# Supplementary Note: Side-Chain Replacements in a Minibinder Interface on a Bacterial Acyltransferase Domain

## The chemical problem of the site

The target was a phospholipid/glycerol acyltransferase domain-containing protein from unclassified Verrucomicrobiota. Every statement about binding here, structures and outcomes alike, rests on computer prediction, not on measurement.

Target sequence: MSDLSYRFGAFCTRVFTTLFTRKHISGLEHIPREGGCLIMANHISHFDPNVLGMSTPLCGRCIDYMADLPLLKIPVVGPILKSWNAFPIDRTKLIDRASIRIALERLNAGRVVGIFPERGLRYGEKSILGGAELAVGSAALWQMAKVPLVPAVILGSDQFYQWRNLFRRPLLVVRYGPILAAPAEDETREAARDRLVAAIRQLYAEVVSERNPQPHEFPQCPQERFAQR

Starting binder, 84 residues: SLEYDDDENDPAFIAFKKLLKKGAKKGGGLIIVLKFFFNFFKLLFFFFANVDKPDKLKKYFSSSNFKSFLSSLKAFLKFLKDDD

Co-folded model of the target and the binder:
């Protein structure tokens, strides 16, 4: 399938983020140029799939994401999301085996699949960045797929909900880390989960050290950020 | 390591500046380029800010706002084809 629609959207998004953010994208060299791989990142904004997805075409890869089943049924929206390689997830289920099967098929076909292992937006002490535990099940797909994993960290996308923040050009960081080898056959799911968490936290520490974010540039719930006016 | 900052090195931004220069040389071309990107930014913002609200998205994509985006996209694509 042609990635032209995806790459055009990514191009426009990079124009947007260059104009309205202090954007820093780094670590793209860690993303394999061929073969299936997982990209896993912290999740602080509904914009995060777009923020990661705008960056990887710079190294020749496009990220496949899950899209909520109701979105895929909307006329116009569904076809657009499918043109961006989205595949369905039924979030009314605790475990959607059909979505996992499709993810495995995409990975076996040599595609990049993007996952936010926290299964929702997380801030402060409820985030793995702030010390929260990551559910052991978050490593299940990685263990089943037996593919390399590229950890990533996102900072700043939580400021995209308010248009006035964009005129202040907020800090936006996307950083990819060194490849984590596929889980060994004797590696427990807990050990795989722990490797993933440690890698994301290491990237976060590096970003904080390099960019020295101001207090308001750390991830914050949009409702709380909005109320501070 | 490969880094892409908010400076002049992002290929998308380089291409964007060239589009602005091309648009400035042709009557009405600059407006076509700016209107498309403005409408695209509005669409991007609206979509991702409401990705968890399917009814809002359905209403938008059947609205005059979406038709305006499509009109600006068509004009922009014609502008690109007029490239020498």
């Amino acid at each position: 399938m042609s990635d032209l629609s995806y790459r055009f959207g990514a191009f426009c998004t990079r124009v947007f983020t260059t104009l309205f953010t202090r954007k820093h994208i780094s670590g793209l060299e860690h993303i394999p140029r061929e073969g299936g791989c997982l990209i896993m990142a912290n999740h602080i904004s509904h914009f995060d799939p777009n923020v990661l997805g705008m960056s990887t075409p710079l190294c020749g890869r496009c990220i496949d994401y899950m899209a909520d089943l109701p979105l895929l049924k909307i006329p116009v929206v569904g076809p657009i999301l499918k043109s961006w390689n989205a595949f369905p997830i039924d979030r009314t289920k605790l475990i959607d085996r059909a979505s996992i099967r499709i993810a495995l098929e995409r990975l076996n076909a040599g595609r990049v699949v993007g996952i936010f292992p926290e299964r929702g937006l997380r801030y402060g002490e409820k985030s793995i960045l702030g010390g929260a535990e990551l559910a052991v099940g978050s490593a299940a797909l990685w263990q089943m797929a037996k593919v390399p994993l590229v950890p990533a960290v996102i900072l700043g996308s939580d400021q995209f909900y308010q248009w006035r923040n964009l005129f202040r050009r907020p800090l936006l960081v996307v950083r990819y880390g060194p490849i984590l080898a596929a889980p060994a056959e004797d590696e427990t799911r807990e050990a795989a989960r722990d490797r993933l968490v440690a890698a994301i936290r290491q990237l976060y520490a590096e970003v904080v050290s390099e960019r020295n974010p101001q207090p308001h540039e750390f991830p914050q719930c949009p409702q709380e950020r909005f109320a501070q006016r | 390591s490969l880094e892409y900052d908010d400076d002049e090195n992002d290929p998308a931004f380089i291409a964007f500046k060239k589009l602005l220069k091309k648009g400035a040389k042709k009557g009405g071309g600059l407006i076509i380029v700016l209107k498309f990107f403005f409408n695209f930014f509005k669409l991007l913002f609206f979509f991702f800010a409401n990705v968890d609200k399917p009814d809002k998205l359905k209403k938008y994509f059947s609205s005059s706002n979406f038709k305006s985006f499509l009109s600006s996209l068509k004009a922009f694509l014609k502008f690109l084809k007029d490239d020498d």

The site posed a mixed problem. One target helix offered a greasy face of Phe8, Phe11, Cys12, Val15, Phe16 and Leu19, and a second hydrophobic patch lay around Phe47, Leu71, Val77 and Tyr161. Beside them ran a polar strand, Arg22 to Ser26, with basic Arg14 and Arg169 nearby. A binder had to cover the greasy surfaces while answering the positive charge. In the starting model, helices 1 to 4 did the former, and Asp5, Asp6 and Asp10 of the binder faced the basic residues.

Each design below was compared with the best one so far, the parent, and replaced it only if favored over it.

## Helices 1, 2 and 4

Design 1 combined F48H, on helix 2, with F66L, on helix 4. The pair was predicted to be harmless, and the parent stayed. Phe48 had lain against the target's His46, Phe47 and Asn50, and His48 kept all three contacts; Leu66 likewise kept the contact of Phe66 with the target's Val76. Histidine is still aromatic and leucine still hydrophobic, which may be why little changed.

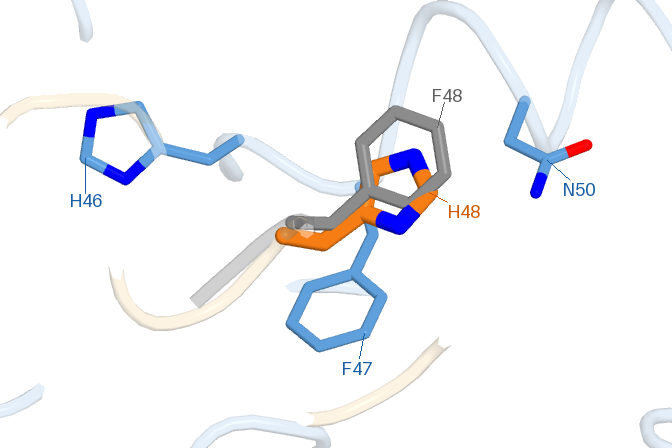
Close-up of F48H with the target's His46, Phe47 and Asn50; the old side chain is gray, the new one orange and the target's residues blue. In every panel, a dashed line is a polar contact in that particular model; the description keeps to bonds found in a majority of the models.

Design 2 combined F13W, on helix 1, with A49M, on helix 2. It was favored by the calculation and became the parent. Trp13 held the same target residues as Phe13 had, Thr18 and Leu19. Met49 kept Ala49's contact with the target's Phe47 and added Tyr161, perhaps because its side chain is longer. The two replacements were made together, so neither can be credited alone.

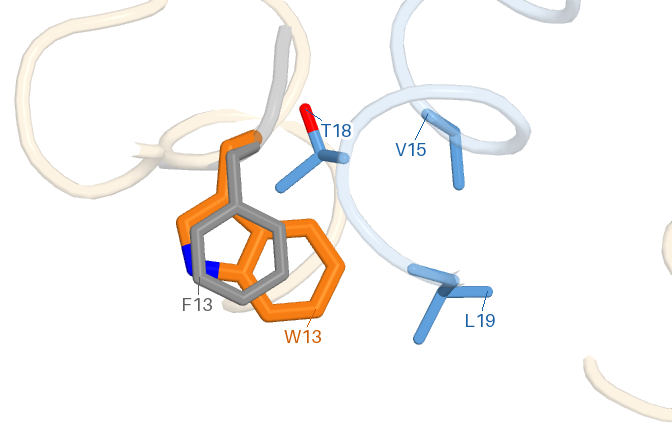
Close-up of F13W with the target's Val15, Thr18 and Leu19.

Design 3 made a single replacement on helix 2, L44M. This too was favored by the calculation, and the new parent carried Met44 as well as Trp13 and Met49. Leu44 had only grazed the target's Thr13, Phe16, Phe47 and Asn50, whereas Met44 settled firmly against Thr13 and Phe16. The longer methionine probably filled this space better.

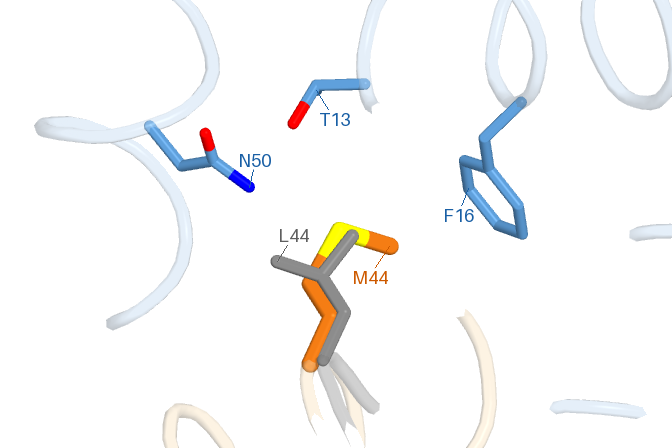
Close-up of L44M with the target's Thr13, Phe16 and Asn50.

Design 4 returned to helix 1 with W13Y, which made no real difference in the calculation; the parent kept Trp13. Tyr13 still rested on the target's Thr18 but gave up Leu19, which the binder's Phe16 then covered. Either large aromatic ring seemed to serve here.

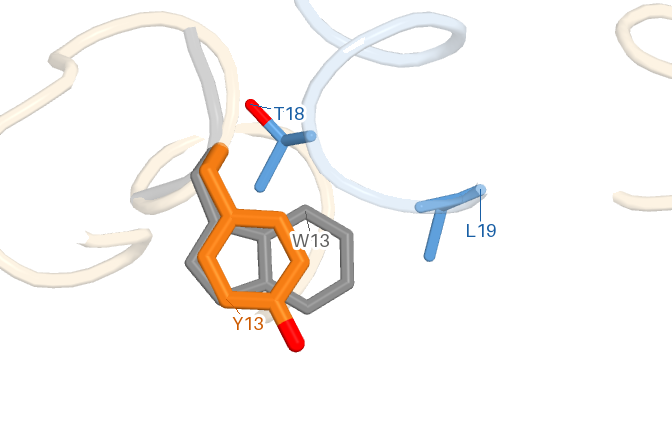
Close-up of W13Y with the target's Thr18 and Leu19.

## The N-terminal loop

Design 5 tested Y4S, in the loop that runs beside the target's strand. It was predicted to be harmless, and the parent was unchanged. Tyr4 had paired backbone to backbone with the target's Ile25 and covered Ile25, Leu28 and Leu58. Ser4 held nothing steadily, and the binder's Leu2 also lost its contacts with the target's Leu28 and Glu29. The lost contacts do not explain an unchanged outcome.

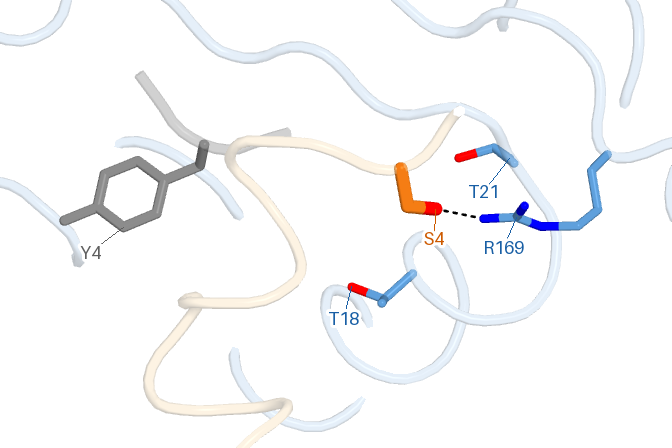
Close-up of Y4S, with the old binder laid onto the new pose and the target's Thr18, Thr21 and Arg169 drawn.

Design 6 shortened the neighboring side chain with L2A, again with no meaningful change, so Leu2 stayed in the parent. Leu2 had covered the target's Leu28 and hydrogen-bonded through its own backbone to Glu29. Ala2 made only glancing contact with target residues 25 to 29. The small side chain reached less, yet the calculation registered no clear cost.

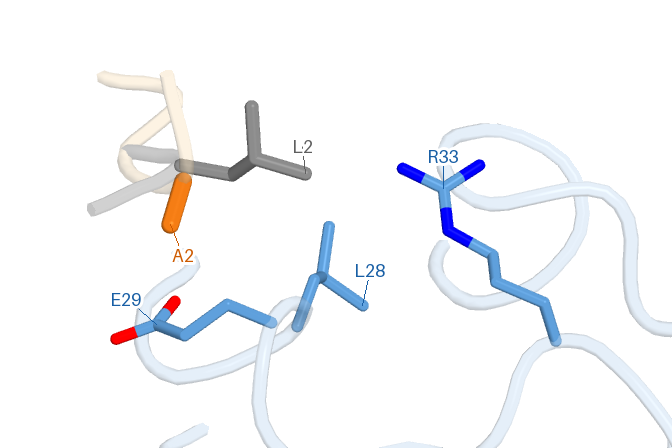
Close-up of L2A with the target's Leu28, Glu29 and Arg33.

## Helix 1 and helix 3

Design 7 combined A12R, on helix 1, with K58R, on helix 3. It was strongly disfavored by the calculation, and the parent was retained. Ala12 had sat against the target's Phe11 and Arg14, and Lys58 against Ile74; in the new model neither arginine could be placed reliably. Arg12 would bring positive charge toward Arg14, a plausible source of trouble, whereas K58R preserved the charge. The pair was never separated, so the blame remains unassigned.

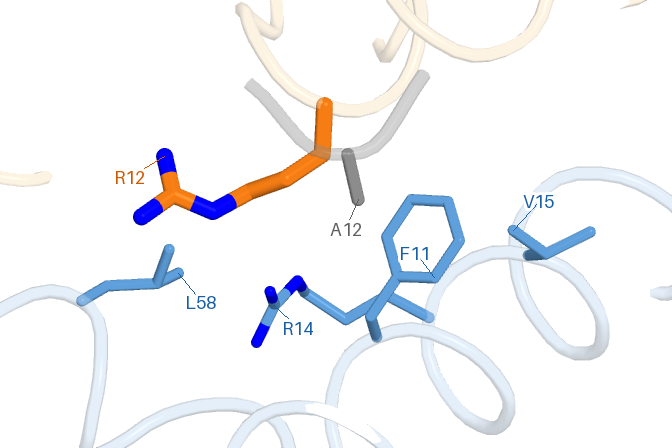
Close-up of A12R with the target's Phe11, Arg14, Val15 and Leu58.

## The loop and the middle of helix 2

Design 8 placed histidine in the loop with Y4H, and was predicted to be harmless; the parent kept Tyr4. His4 only brushed the target's Ile25, losing the backbone pairing and the cover over Leu28 and Leu58. Leu2 of the binder again let go of Leu28 and Glu29. As with serine, the thinner contacts had no visible effect on the outcome.

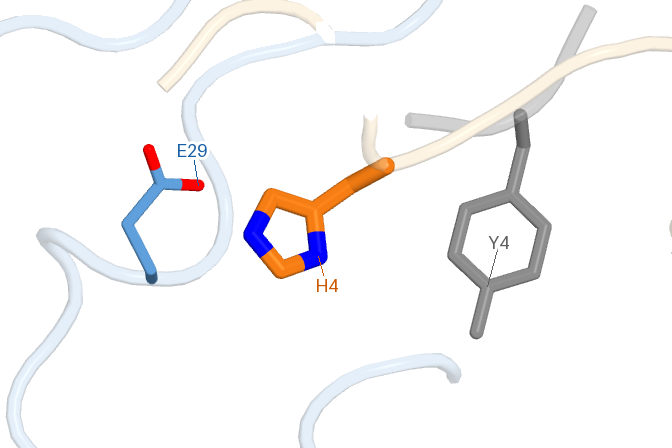
Close-up of Y4H, with the old binder laid onto the new pose and the target's Glu29 drawn.

Design 9 made one replacement at the center of helix 2, F37I, and was predicted to be severely harmful. The parent kept Phe37, which lay against the target's Phe11, Cys12 and Val15. Ile37 held none of them steadily. Nearby, the binder's Ala15, Phe36 and Met44 lost contacts with Phe11, Cys12 and Thr13 respectively, while Phe61 gained Val76. Isoleucine is smaller and lacks an aromatic ring, so it probably left this greasy surface poorly filled.

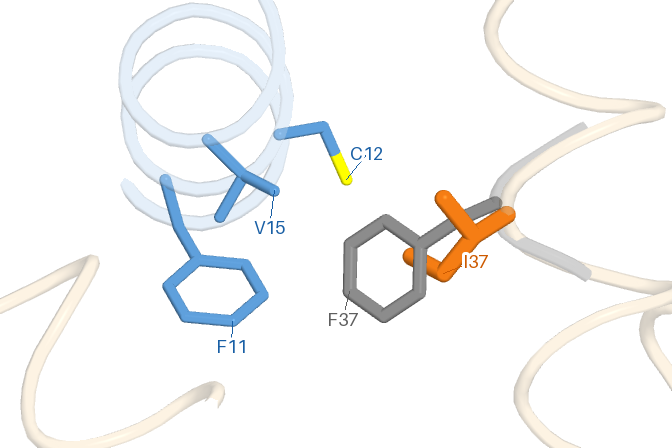
Close-up of F37I with the target's Phe11, Cys12 and Val15.

## The loop and the start of helix 1

Design 10 introduced a negative charge with Y4D, which was neither favored nor disfavored by the calculation. The parent stood. Asp4 touched only the target's His24, and lightly. Tyr4's contacts disappeared, as did those of Leu2 and the hydrogen bond from Asp5 to His24. In exchange, the binder's Glu3 and Asp7 formed salt bridges with the target's Arg211 and Arg169, which may have offset the losses.

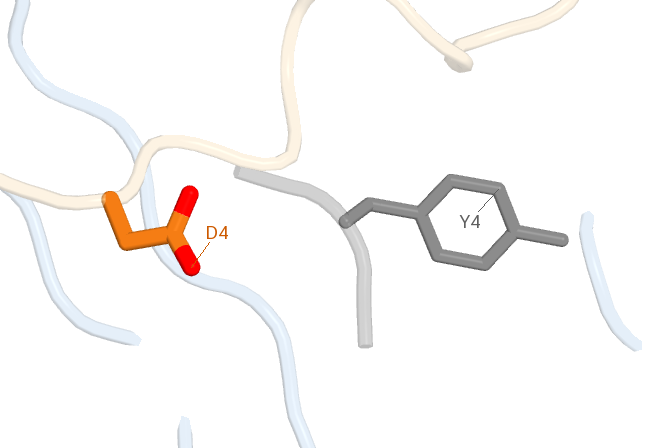
Close-up of Y4D, with the old binder laid onto the new pose and no target residue close enough to be drawn.

Design 11 tried a branched side chain at the loop's start, L2I. It was predicted to be harmless, and Leu2 was kept. Ile2 retained the backbone hydrogen bond to the target's Glu29 but no longer covered Leu28. Isoleucine is as hydrophobic as leucine but differs in shape, which may account for the lost cover.

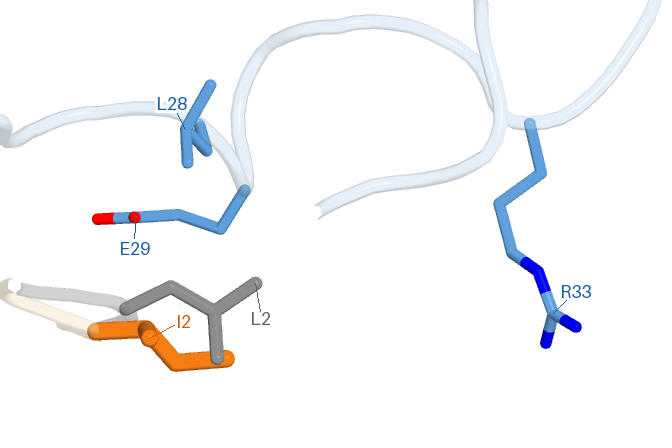
Close-up of L2I with the target's Leu28, Glu29 and Arg33.

Design 12 combined Y4H with A15G, on helix 1, and came out level with the parent, which was not replaced. This time His4 kept the backbone pairing with the target's Ile25 and the contact with Leu58. Gly15, having no side chain, only skimmed Phe11, where Ala15 had rested. New contacts appeared from the binder's Leu2 to Glu29, Asp7 to Arg169 and Leu19 to Phe11, and may have compensated.

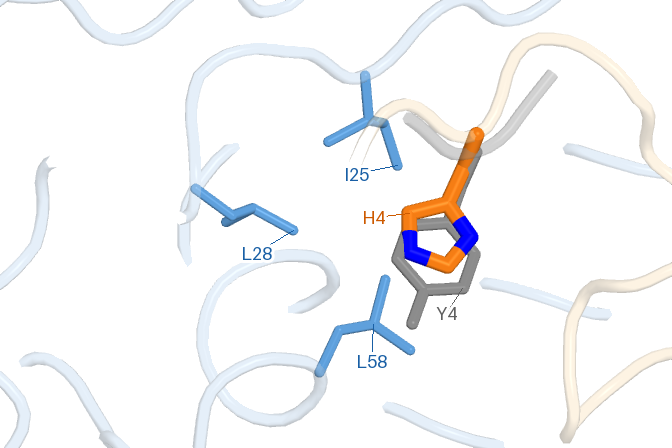
Close-up of Y4H, from the design that also carried A15G, with the target's Ile25, Leu28 and Leu58.

## Helices 1, 2 and 3

Design 13 combined M49E, on helix 2, with D55E, on helix 3. It was disfavored by the calculation, and the parent kept Met49 and Asp55. Met49 had covered the target's Phe47 and Tyr161; Glu49 merely grazed Tyr161. Residue 55 had no steady target contact before or after. A charged group facing two aromatic residues is a likely cause, though the pair was not separated. New contacts from the binder's Val51, Leu57 and Phe61 did not rescue the design.

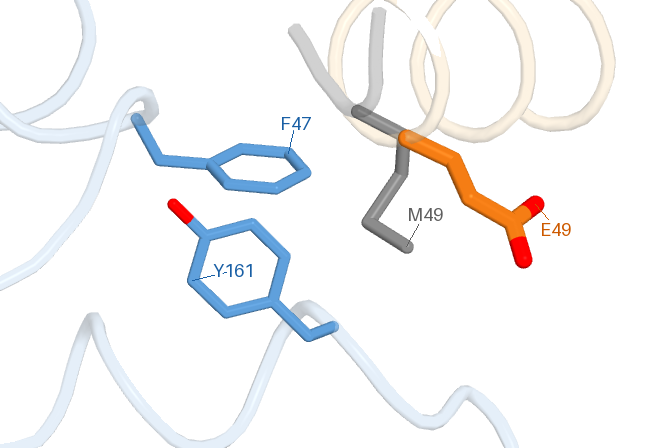
Close-up of M49E with the target's Phe47 and Tyr161.

Design 14 combined A15K, on helix 1, with K58E, on helix 3, and was predicted to be harmless. Neither replacement entered the parent. Lys15 still rested on the target's Phe11, and Glu58 on Ile74, just as the earlier residues had. Both new side chains have hydrocarbon portions that can lie against hydrophobic neighbors, consistent with the unchanged outcome.

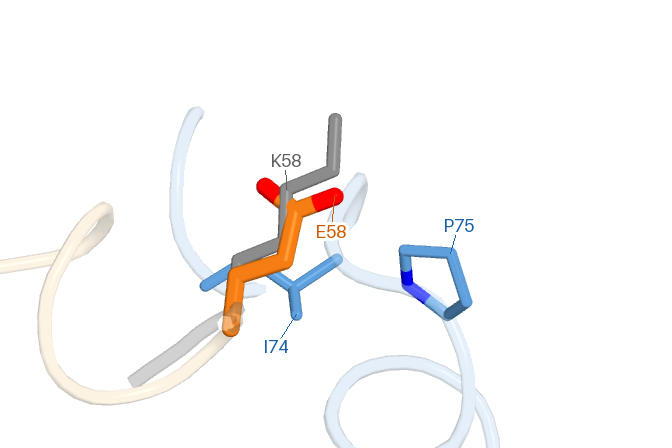
Close-up of K58E with the target's Ile74 and Pro75.

Design 15 made a single replacement on helix 3, L57N, and was predicted to be harmful; Leu57 remained. Leu57 had only light contact with the target's Leu71 and Ile74, and Asn57 actually sat more firmly against Leu71. The contacts therefore do not explain the result, although a polar side chain suits such hydrophobic surroundings poorly.

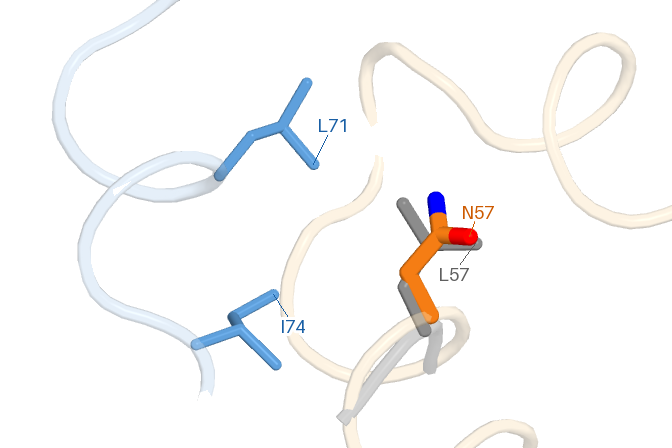
Close-up of L57N with the target's Leu71 and Ile74.

## The loop and the far end of helix 2

Design 16 combined L2K, in the loop, with F47Y, on helix 2. The calculation showed no real preference, and the parent stood. Lys2 only brushed the target's Ile25, Ser26 and Glu29, and Tyr47 loosened its predecessor's hold on Leu81. Meanwhile, the binder's Glu3 gained a salt bridge with Arg211 and Pro54 a contact with Leu71, possibly balancing the losses.

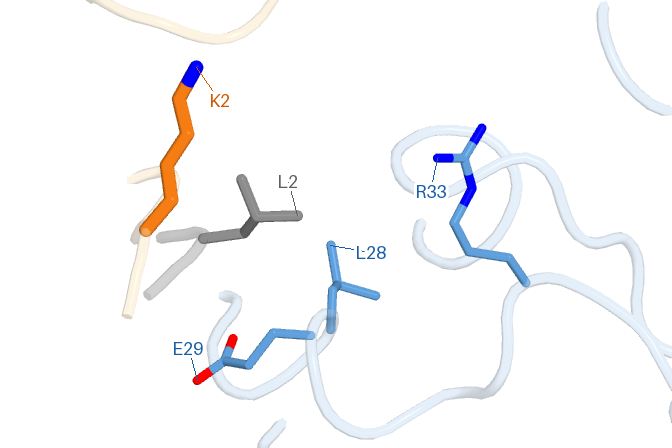
Close-up of L2K with the target's Leu28, Glu29 and Arg33.

## The final design

The best design overall was the product of design 3, carrying F13W, L44M and A49M. It was favored by the calculation over the starting binder.

Final sequence: SLEYDDDENDPAWIAFKKLLKKGAKKGGGLIIVLKFFFNFFKLMFFFFMNVDKPDKLKKYFSSSNFKSFLSSLKAFLKFLKDDD

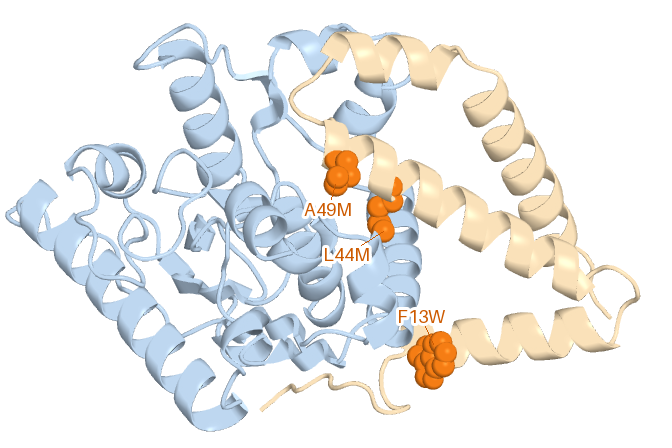
The whole final complex, with the target pale blue, the binder pale orange and the side chains that differ from the start shown as orange spheres.

## What this target wants from a binder

The predictions favored a greasy, well-filled helical face. Position 37 gave the clearest lesson: phenylalanine was strongly preferred to isoleucine against the target's Phe11, Cys12 and Val15. At position 44, methionine was preferred to leucine beside Thr13 and Phe16. Position 13 accepted tryptophan or tyrosine equally, and leucine was preferred to asparagine at position 57. Methionine at position 49 suited Phe47 and Tyr161, but both its gain and the harm from glutamate came in paired replacements. Phe36, Phe40, Phe41 and Phe45 also covered hydrophobic target residues in the final model, though they were never varied.

Acidic side chains belonged at the basic edge, where Asp6 and Asp10 met Arg169, Arg14 and Lys23; these too went untested. Positions 2 and 4 tolerated every replacement tried, so their contacts appeared to matter little to the prediction. Position 15 tolerated glycine and lysine, each tested within a pair.

The predictions advised against shrinking Phe37 or placing asparagine at position 57. They also urged caution about glutamate at position 49 and arginine at position 12, with the doubt that each was tested only alongside another replacement.